The target was a winged helix-turn-helix transcriptional regulator from Streptomyces, possibly a single domain of it.

Target sequence: MQRIHDFLRLLNGEWYWDVFVALNDGPLQYTDLLNTMRAQTPTNNWPGRAHRYLQEGMLCRTLQRLTQAELVERERATHFPFTTTYWLSPPARELLTIMAPAAEWTETHSALLVQAQRQSKTPRQ

Starting nanobody, numbered sequentially along the chain: EVQLQASGGGFVQPGGSLRLSCAASGATVSLFVNGWFRQAPGKEREFVSAITAGGDPEHYYADSVKGRFTISRDNSKNTVYLQMNSLRAEDTATYYCAWYGSPDGSEPQFYWGQGTQVTVSS

The predicted pose of the binder on its target:
């Protein structure tokens, strides 16, 4: 059984990597996470992104899926304002470490990525 | 600037119902935790209900109002509601809405509306 396909499907969520990057420096509350992701993610800098702007509902669904996958953990305060704090689980932190060489690879081979982005914009008929 | 306006208070007989509204300008309701508090004369302000930020919110109630009050949010009207059913004399108070969050991504803070009076009496 090859698990690499399951791994690639796990990372194929539109906003998954953006959440990982935003939580890399530590736990964030929901509103801070949303604002951090909006500030770190240019609205249209890669053509495979289906949505130009992170809508609240997209983050809510993404956090639900990441929490169910045990890649993001959360804790809710027991008194007003009942804020929820999110952070990366240990497996998700390991994932960020594993992907550091891939980030360097993307910088070294940017021409390949530019070409792949052009092909991903070609309609499939 | 964040400005909150609470409304819907009034006089009602025991067992009656009222719906409070808290509308905002300068803030998006779903990006904040939205709460209701109340203060009777001579008493401390007390927590009544809250709804958390986001599209899958959690709802919280003080024990004294569970089963009788319902908090809800309408994003299209940028408004939080408190439906108050089976009202009792002890529910008589000035009701305040409070929001916690940040309109611009800076440090979160509390915003308070003006109170609206609820009077439950025969």
């Amino acid at each position: 059984m090859q698990r690499i396909h399951d791994f690639l499907r796990l990372l194929n969520g539109e906003w998954y990597w953006d959440v990982f990057v935003a939580l890399n420096d530590g736990p964030l509350q929901y509103t801070d996470l949303l604002n951090t992701m909006r500030a770190q993610t240019p609205t249209n800098n890669w053509p495979g992104r289906a949505h130009r702007y992170l809508q609240e509902g997209m983050l809510c669904r993404t956090l639900q899926r990441l929490t169910q996958a045990e890649l993001v953990e959360r804790e809710r305060a027991t008194h007003f304002p009942f804020t929820t704090t999110y952070w990366l689980s240990p497996p998700a932190r390991e994932l960020l470490t594993i992907m550091a060489p891939a980030a360097e690879w993307t910088e070294t081979h940017s021409a390949l990525l530019v070409q792949a982005q052009r092909q991903s914009k070609t309609p499939r008929q | 600037e964040v400005q909150l306006q609470a409304s819907g208070g009034g006089f009602v007989q025991p067992g009656g119902s009222l719906r409070l509204s808290c509308a905002a300008s300068g803030a998006t309701v779903s990006l904040f935790v939205n709460g209701w508090f109340r203060q009777a004369p001579g008493k401390e302000r007390e927590f009544v209900s809250a709804i958390t930020a986001g599209g899958d919110p959690e709802h919280y109630y003080a024990d004294s109002v569970k089963g009788r009050f319902t908090i809800s949010r309408d994003n299209s009207k940028n408004t939080v509601y408190l439906q108050m059913n089976s009202l009792r004399a002890e529910d008589t108070a000035t009701y305040y809405c409070a929001w916690y969050g940040s309109p611009d991504g800076s440090e979160p803070q509390f915003y308070w509306g003006q109170g609206t009076q609820v009077t439950v009496s025969s």

All structures and binding effects here were predicted by computation, and none was measured.

## Mutant 1: V33I and G35S

V33I and G35S enlarged two CDR1 side chains of the starting nanobody, which served as the template. Its position on the target was uncertain, so neither original residue had known partners. The predicted effect was negative. The mutant could not be placed reliably either, leaving the loss unexplained.

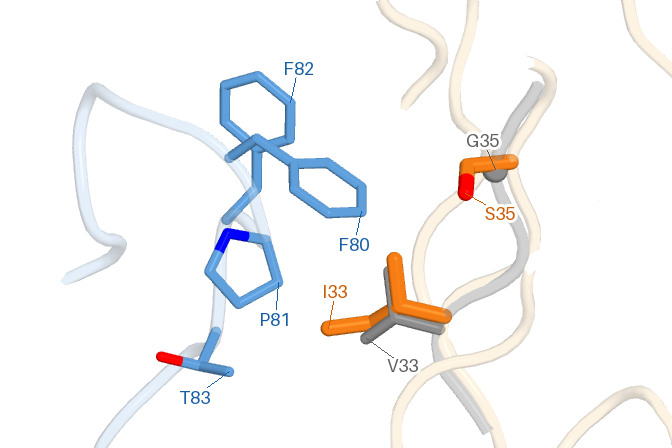
V33I and G35S are shown near target F80, P81, F82 and T83, with old side chains in gray, new ones in orange and target residues in blue. The close-ups each come from a single predicted structure, whose polar contacts are dashed; some don't hold up in repeat predictions, and the text doesn't count them.

## Mutant 2: A50F and G105D

A50F put an aromatic ring in CDR2, and G105D added a negative charge to CDR3, both at sites with no established contacts. The pair was predicted to weaken binding. No dependable binding geometry emerged to show which substitution mattered.

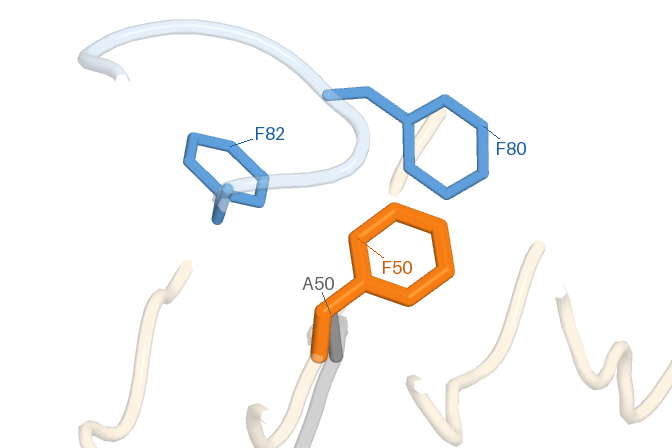
A50F is shown with target F80 and F82.

## Mutant 3: G35T and Y100W

G35T added a branched side chain to CDR1, while Y100W enlarged an aromatic one in CDR3. The old residues' partners were again unknown. This mutant ranked lower than the template, and its placement was too uncertain to suggest why.

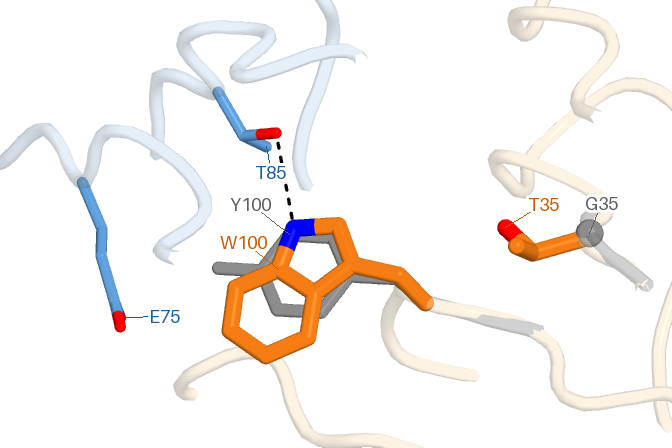
Y100W and G35T appear with target E75 and T85, the old binder laid onto the new pose.

## Mutant 4: G55R and Y100I

G55R introduced a long, positive side chain in CDR2, and Y100I removed the CDR3 ring. Neither position had assignable contacts. The result was a predicted loss, still without a trustworthy model of the complex to explain it.

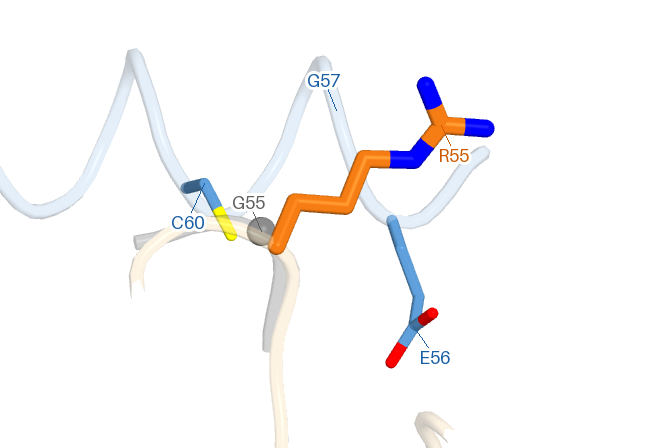
G55R is shown beside target E56, G57 and C60.

## Mutant 5: E58R

E58R reversed a charge in CDR2, where the glutamate had no established partner. The mutant was predicted to bind more tightly and became the template.

The nanobody now had a defined position. Its R58 hydrogen-bonded to target T84 and the backbone of target F82, and lay against target R76 despite their like charges. Arginine has a long reach and donates hydrogen bonds, which a charged glutamate cannot. Those bonds probably anchored CDR2 and outweighed the repulsion.

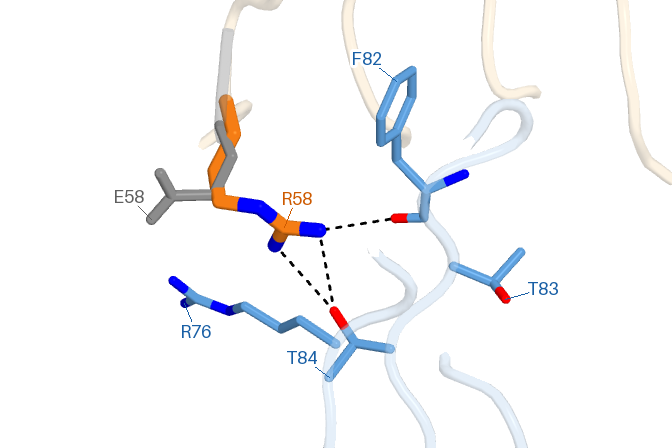
E58R is shown among target R76, F82, T83 and T84.

## Mutant 6: V33N and A53V

V33N replaced a CDR1 valine that rested on the target's loop residues F80 and P81. A53V enlarged a CDR2 alanine that only grazed the target's helical Y30 and T31. The predicted effect was positive, and both were carried forward.

Binder N33 kept the contact with P81 but not F80, while V53 settled against Y30. Valine's larger nonpolar surface may have suited the tyrosine ring, although neither substitution was tested separately.

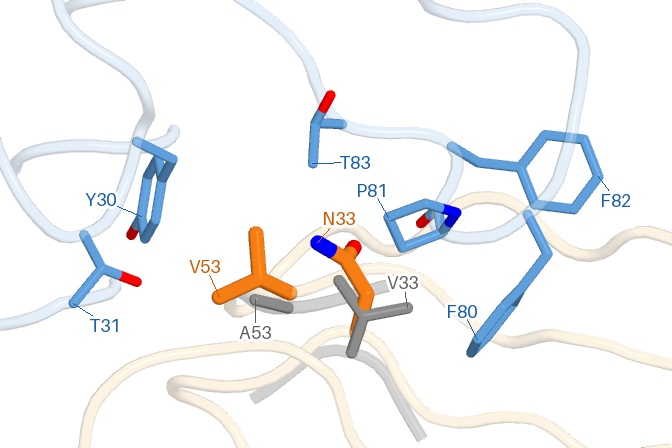
V33N and A53V are shown with target Y30, T31 and F80 through T83.

## Mutant 7: Y100I

Y100I was made alone in the new template, whose CDR3 tyrosine lay against target P81 and T83. It was predicted to weaken binding severely. The nanobody no longer had a reliable placement. Aromatic faces pair well with proline rings, and the shorter, branched isoleucine probably could not cover the same surface.

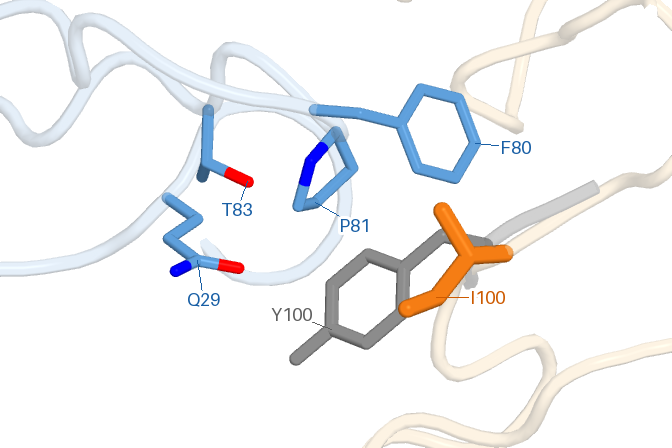
Y100I is shown with target Q29, F80, P81 and T83.

## Mutant 8: G55V, P108L and F110Y

G55V replaced a CDR2 glycine that brushed target Y30 and C60. In CDR3, P108L replaced a proline at the edge of target Q29, and F110Y modified a ring resting on target F80 and P81. Predicted binding was essentially unchanged, so the template stayed.

Binder V55 met target E56, L108 only skimmed target Q29 and D32, and Y110 preserved the ring's contacts. Nonpolar bulk beside these polar target residues apparently offered little.

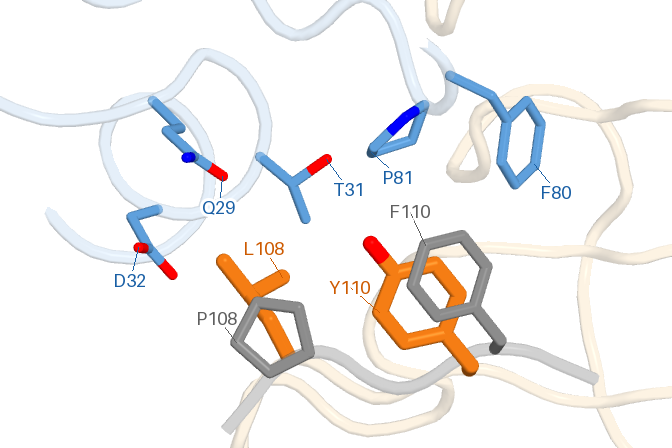
F110Y and P108L are shown with target Q29, T31, D32, F80 and P81.

## Mutant 9: A50G, T52L and D56E

Within CDR2, A50G removed a methyl group that sat against target F80 and F82. T52L and D56E enlarged residues that lightly touched target F82 and C60, respectively. The mutant was predicted to bind more weakly.

Binder G50 had no steady contact, while L52 reached target R76 and F82. New hydrogen bonds involving backbone atoms linked binder E56 to target R74, binder G55 and P57 to target R76, and binder N33 to target P81. However, N33 lost its packing against P81, and R58 moved off R76. The lost packing, including alanine's, may have cost more than the new contacts returned.

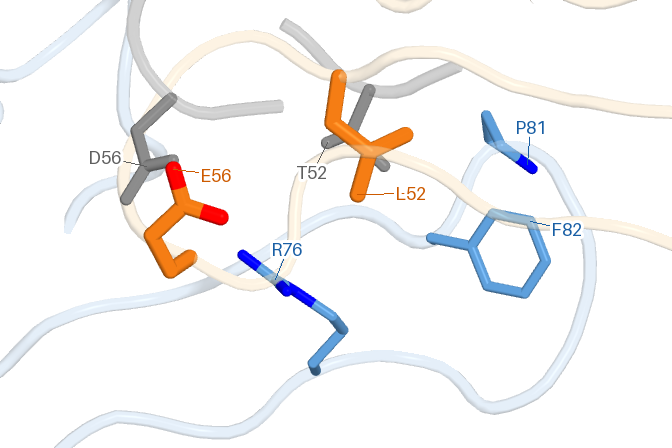
T52L and D56E are shown with target R76, P81 and F82.

## Mutant 10: F110Y

F110Y by itself added a hydroxyl to the CDR3 ring that contacted target F80 and P81. The mutant ranked about level with the template and was not kept. Tyrosine met the same residues, suggesting that the shared ring made the contact and the hydroxyl added little.

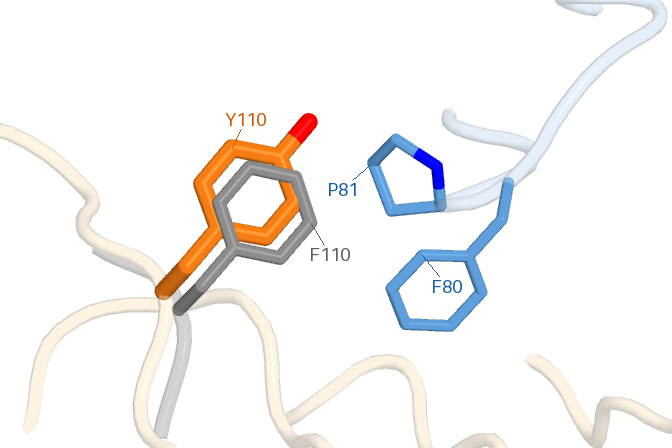
F110Y is shown beside target F80 and P81.

## Mutant 11: G54N and G55K

G54N and G55K gave polar side chains to adjacent CDR2 glycines. Both had grazed target Y30, with G54 also near target E56 and G55 near target C60. A large predicted loss followed, and the binding geometry became uncertain. Since position 55 had accepted valine, the cause may have been lysine's length and charge, or a need for glycine's small size and flexibility at 54.

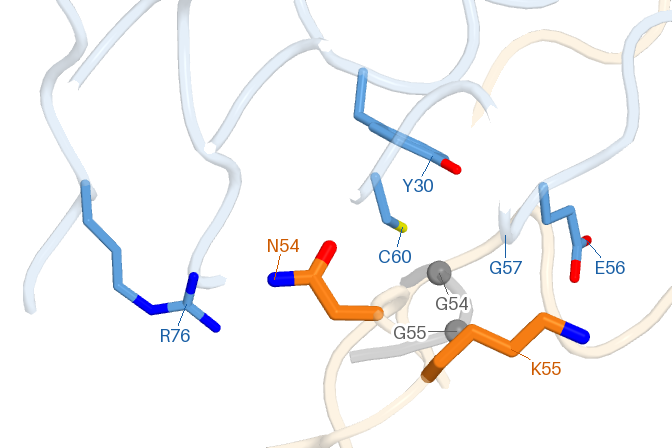
G54N and G55K appear with target Y30, E56, G57, C60 and R76.

## Mutant 12: G55V and P108L

G55V and P108L were paired without F110Y, replacing residues with only marginal contacts: G55 with target Y30 and C60, and P108 with target Q29. The predicted effect was neutral, and the template stood. Binder V55 pressed against target E56 and C60, and L108 against target Q29 and D32. Closer contact with these largely polar surfaces seemed insufficient for a gain.

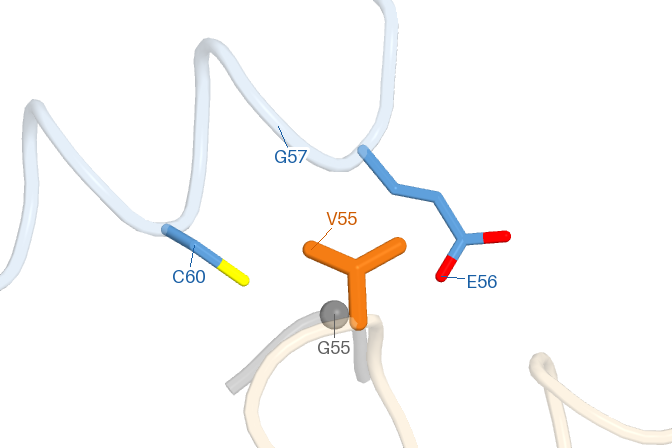
G55V is shown with target E56, G57 and C60.

## Mutant 13: G55V, D56P and F110Y

G55V and F110Y were combined with D56P in CDR2. In the template, G55 brushed target Y30 and C60, D56 brushed target C60, and F110 rested on target F80 and P81. This mutant ranked higher and became the template.

Binder V55 contacted target E56, Y110 kept the ring's partners, and P56 had no steady contact. Elsewhere, binder N33 gained a hydrogen bond to the backbone of target P81 and Y100 reached target F80, while binder S30 lost its hydrogen bond to target E56. The other two substitutions had appeared in neutral mutants, so proline may have helped by restricting CDR2's shape. D56P was never tested alone, however.

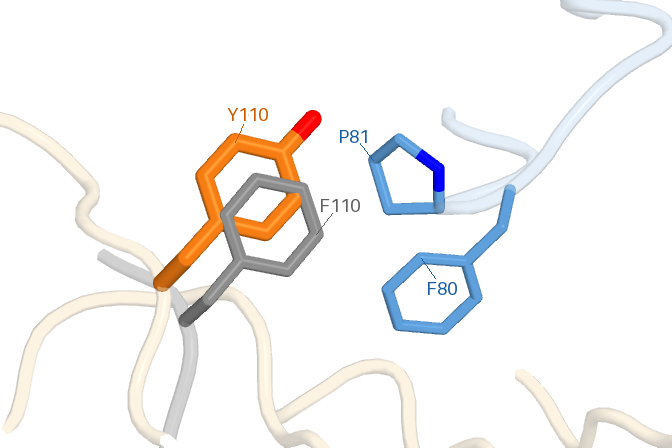
F110Y is shown against target F80 and P81.

## Mutant 14: A50I

A50I enlarged the CDR2 alanine that sat against target F80 and F82. The predicted effect was strongly negative, and the mutant could not be positioned reliably. Isoleucine probably crowded the phenylalanines. Mutants containing phenylalanine or glycine here had also ranked lower, consistent with a space suited to a methyl group, though both carried other substitutions.

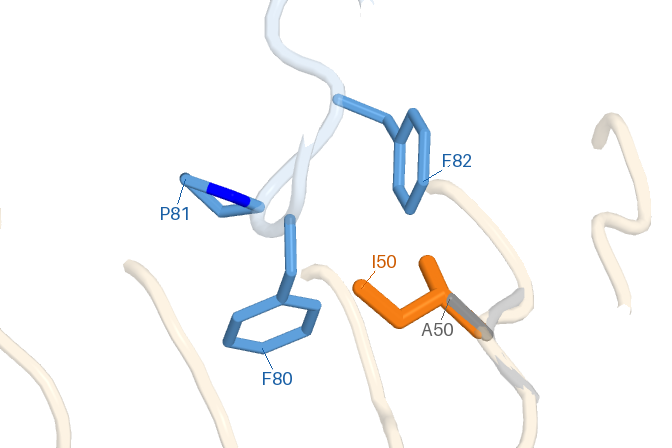
A50I is shown with target F80, P81 and F82, the mutant laid onto the earlier design's pose.

## Mutant 15: L31T, N33D and R58E

In CDR1, L31T replaced a leucine that skimmed target T31, L34 and E56, and N33D charged the residue hydrogen-bonded to target P81's backbone. R58E restored glutamate in place of the CDR2 arginine that contacted target R76, F82 and T84. The mutant was predicted to bind far more weakly.

Binder T31 made no steady contact, and D33 touched P81 without the hydrogen bond. Binder E58 formed a salt bridge with target R76, to which binder Y60 also hydrogen-bonded, but the bonds to F82 and T84 were gone. Replacing hydrogen-bond donors with acidic groups probably cost more than the charge pairing supplied.

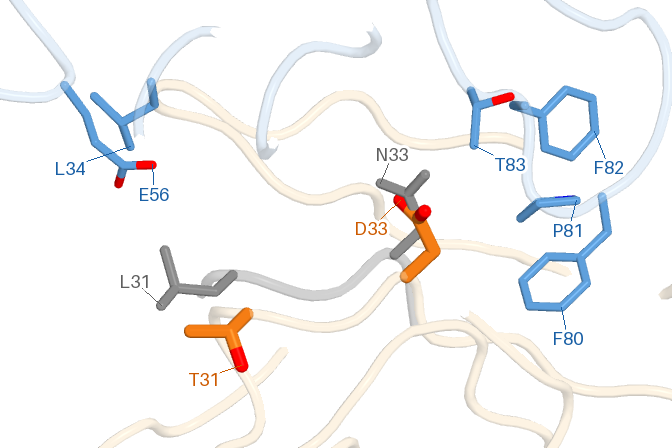
N33D and L31T are shown with target L34, E56 and F80 through T83.

## Mutant 16: N34S, R58Y and A98L

N34S in CDR1 and A98L in CDR3 changed residues that touched target F80, lightly and closely respectively. R58Y replaced the CDR2 arginine that lay along target R76 and bonded to target F82 and T84. Together they gave a predicted loss.

Binder S34 and L98 kept similar contacts with F80. Y58 lay against R76 and hydrogen-bonded to it, but lacked arginine's bonds to F82 and T84. Their absence was a plausible cause, though crowding by leucine could not be excluded.

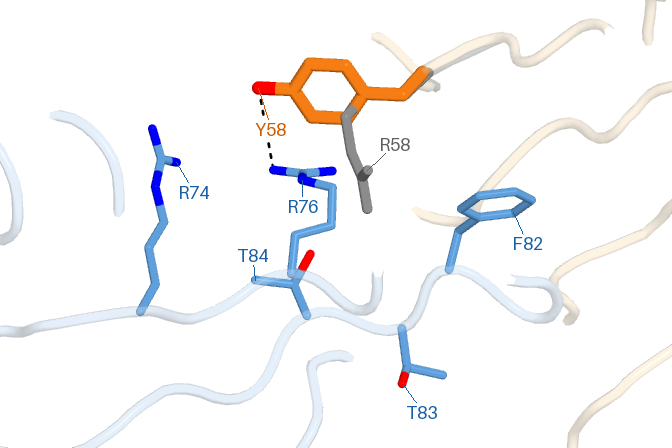
R58Y is shown with target R74, R76, F82, T83 and T84.

## The final design and what the target favored

Mutant 13 was the best overall, carrying V33N, A53V, G55V, D56P, E58R and F110Y. It ranked far higher than the start, with a moderately confident predicted interface.

Final sequence: EVQLQASGGGFVQPGGSLRLSCAASGATVSLFNNGWFRQAPGKEREFVSAITVGVPPRHYYADSVKGRFTISRDNSKNTVYLQMNSLRAEDTATYYCAWYGSPDGSEPQYYWGQGTQVTVSS

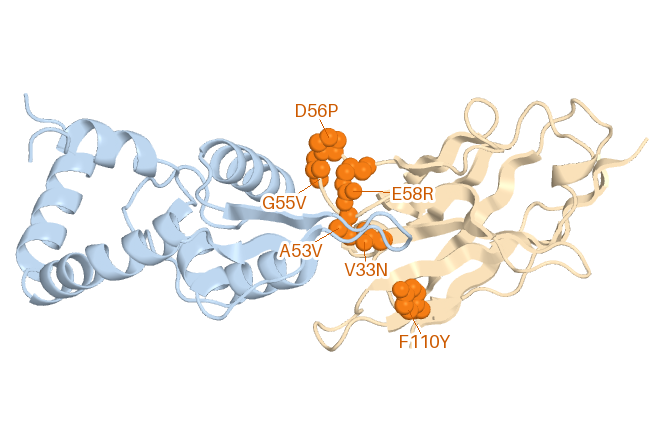
The final complex shows the target in pale blue, the binder in pale orange and side chains differing from the start as orange spheres.

The predictions favored a nonpolar, largely aromatic surface around the target's F80–T83 loop. Binder Y100 and Y110 covered F80 and P81, with A98 also against F80. Framework residues F37, F47 and Y60 enclosed F80 and F82 but were never varied. Tyrosine was preferred at binder position 100 and alanine at 50, while either phenylalanine or tyrosine served at 110.

Hydrogen-bond donors were favored beside this patch: arginine at binder position 58 for target T84 and the F82 backbone and, less certainly, asparagine at 33 for the P81 backbone. Near the target's helices, the best design had valines at 53 and 55 and proline at 56, though their separate contributions remained unresolved.

The predictions argued against bulk at binder position 50, isoleucine at 100, the combination of G54N and G55K, and giving up R58's hydrogen bonds for a more obvious match to target R76.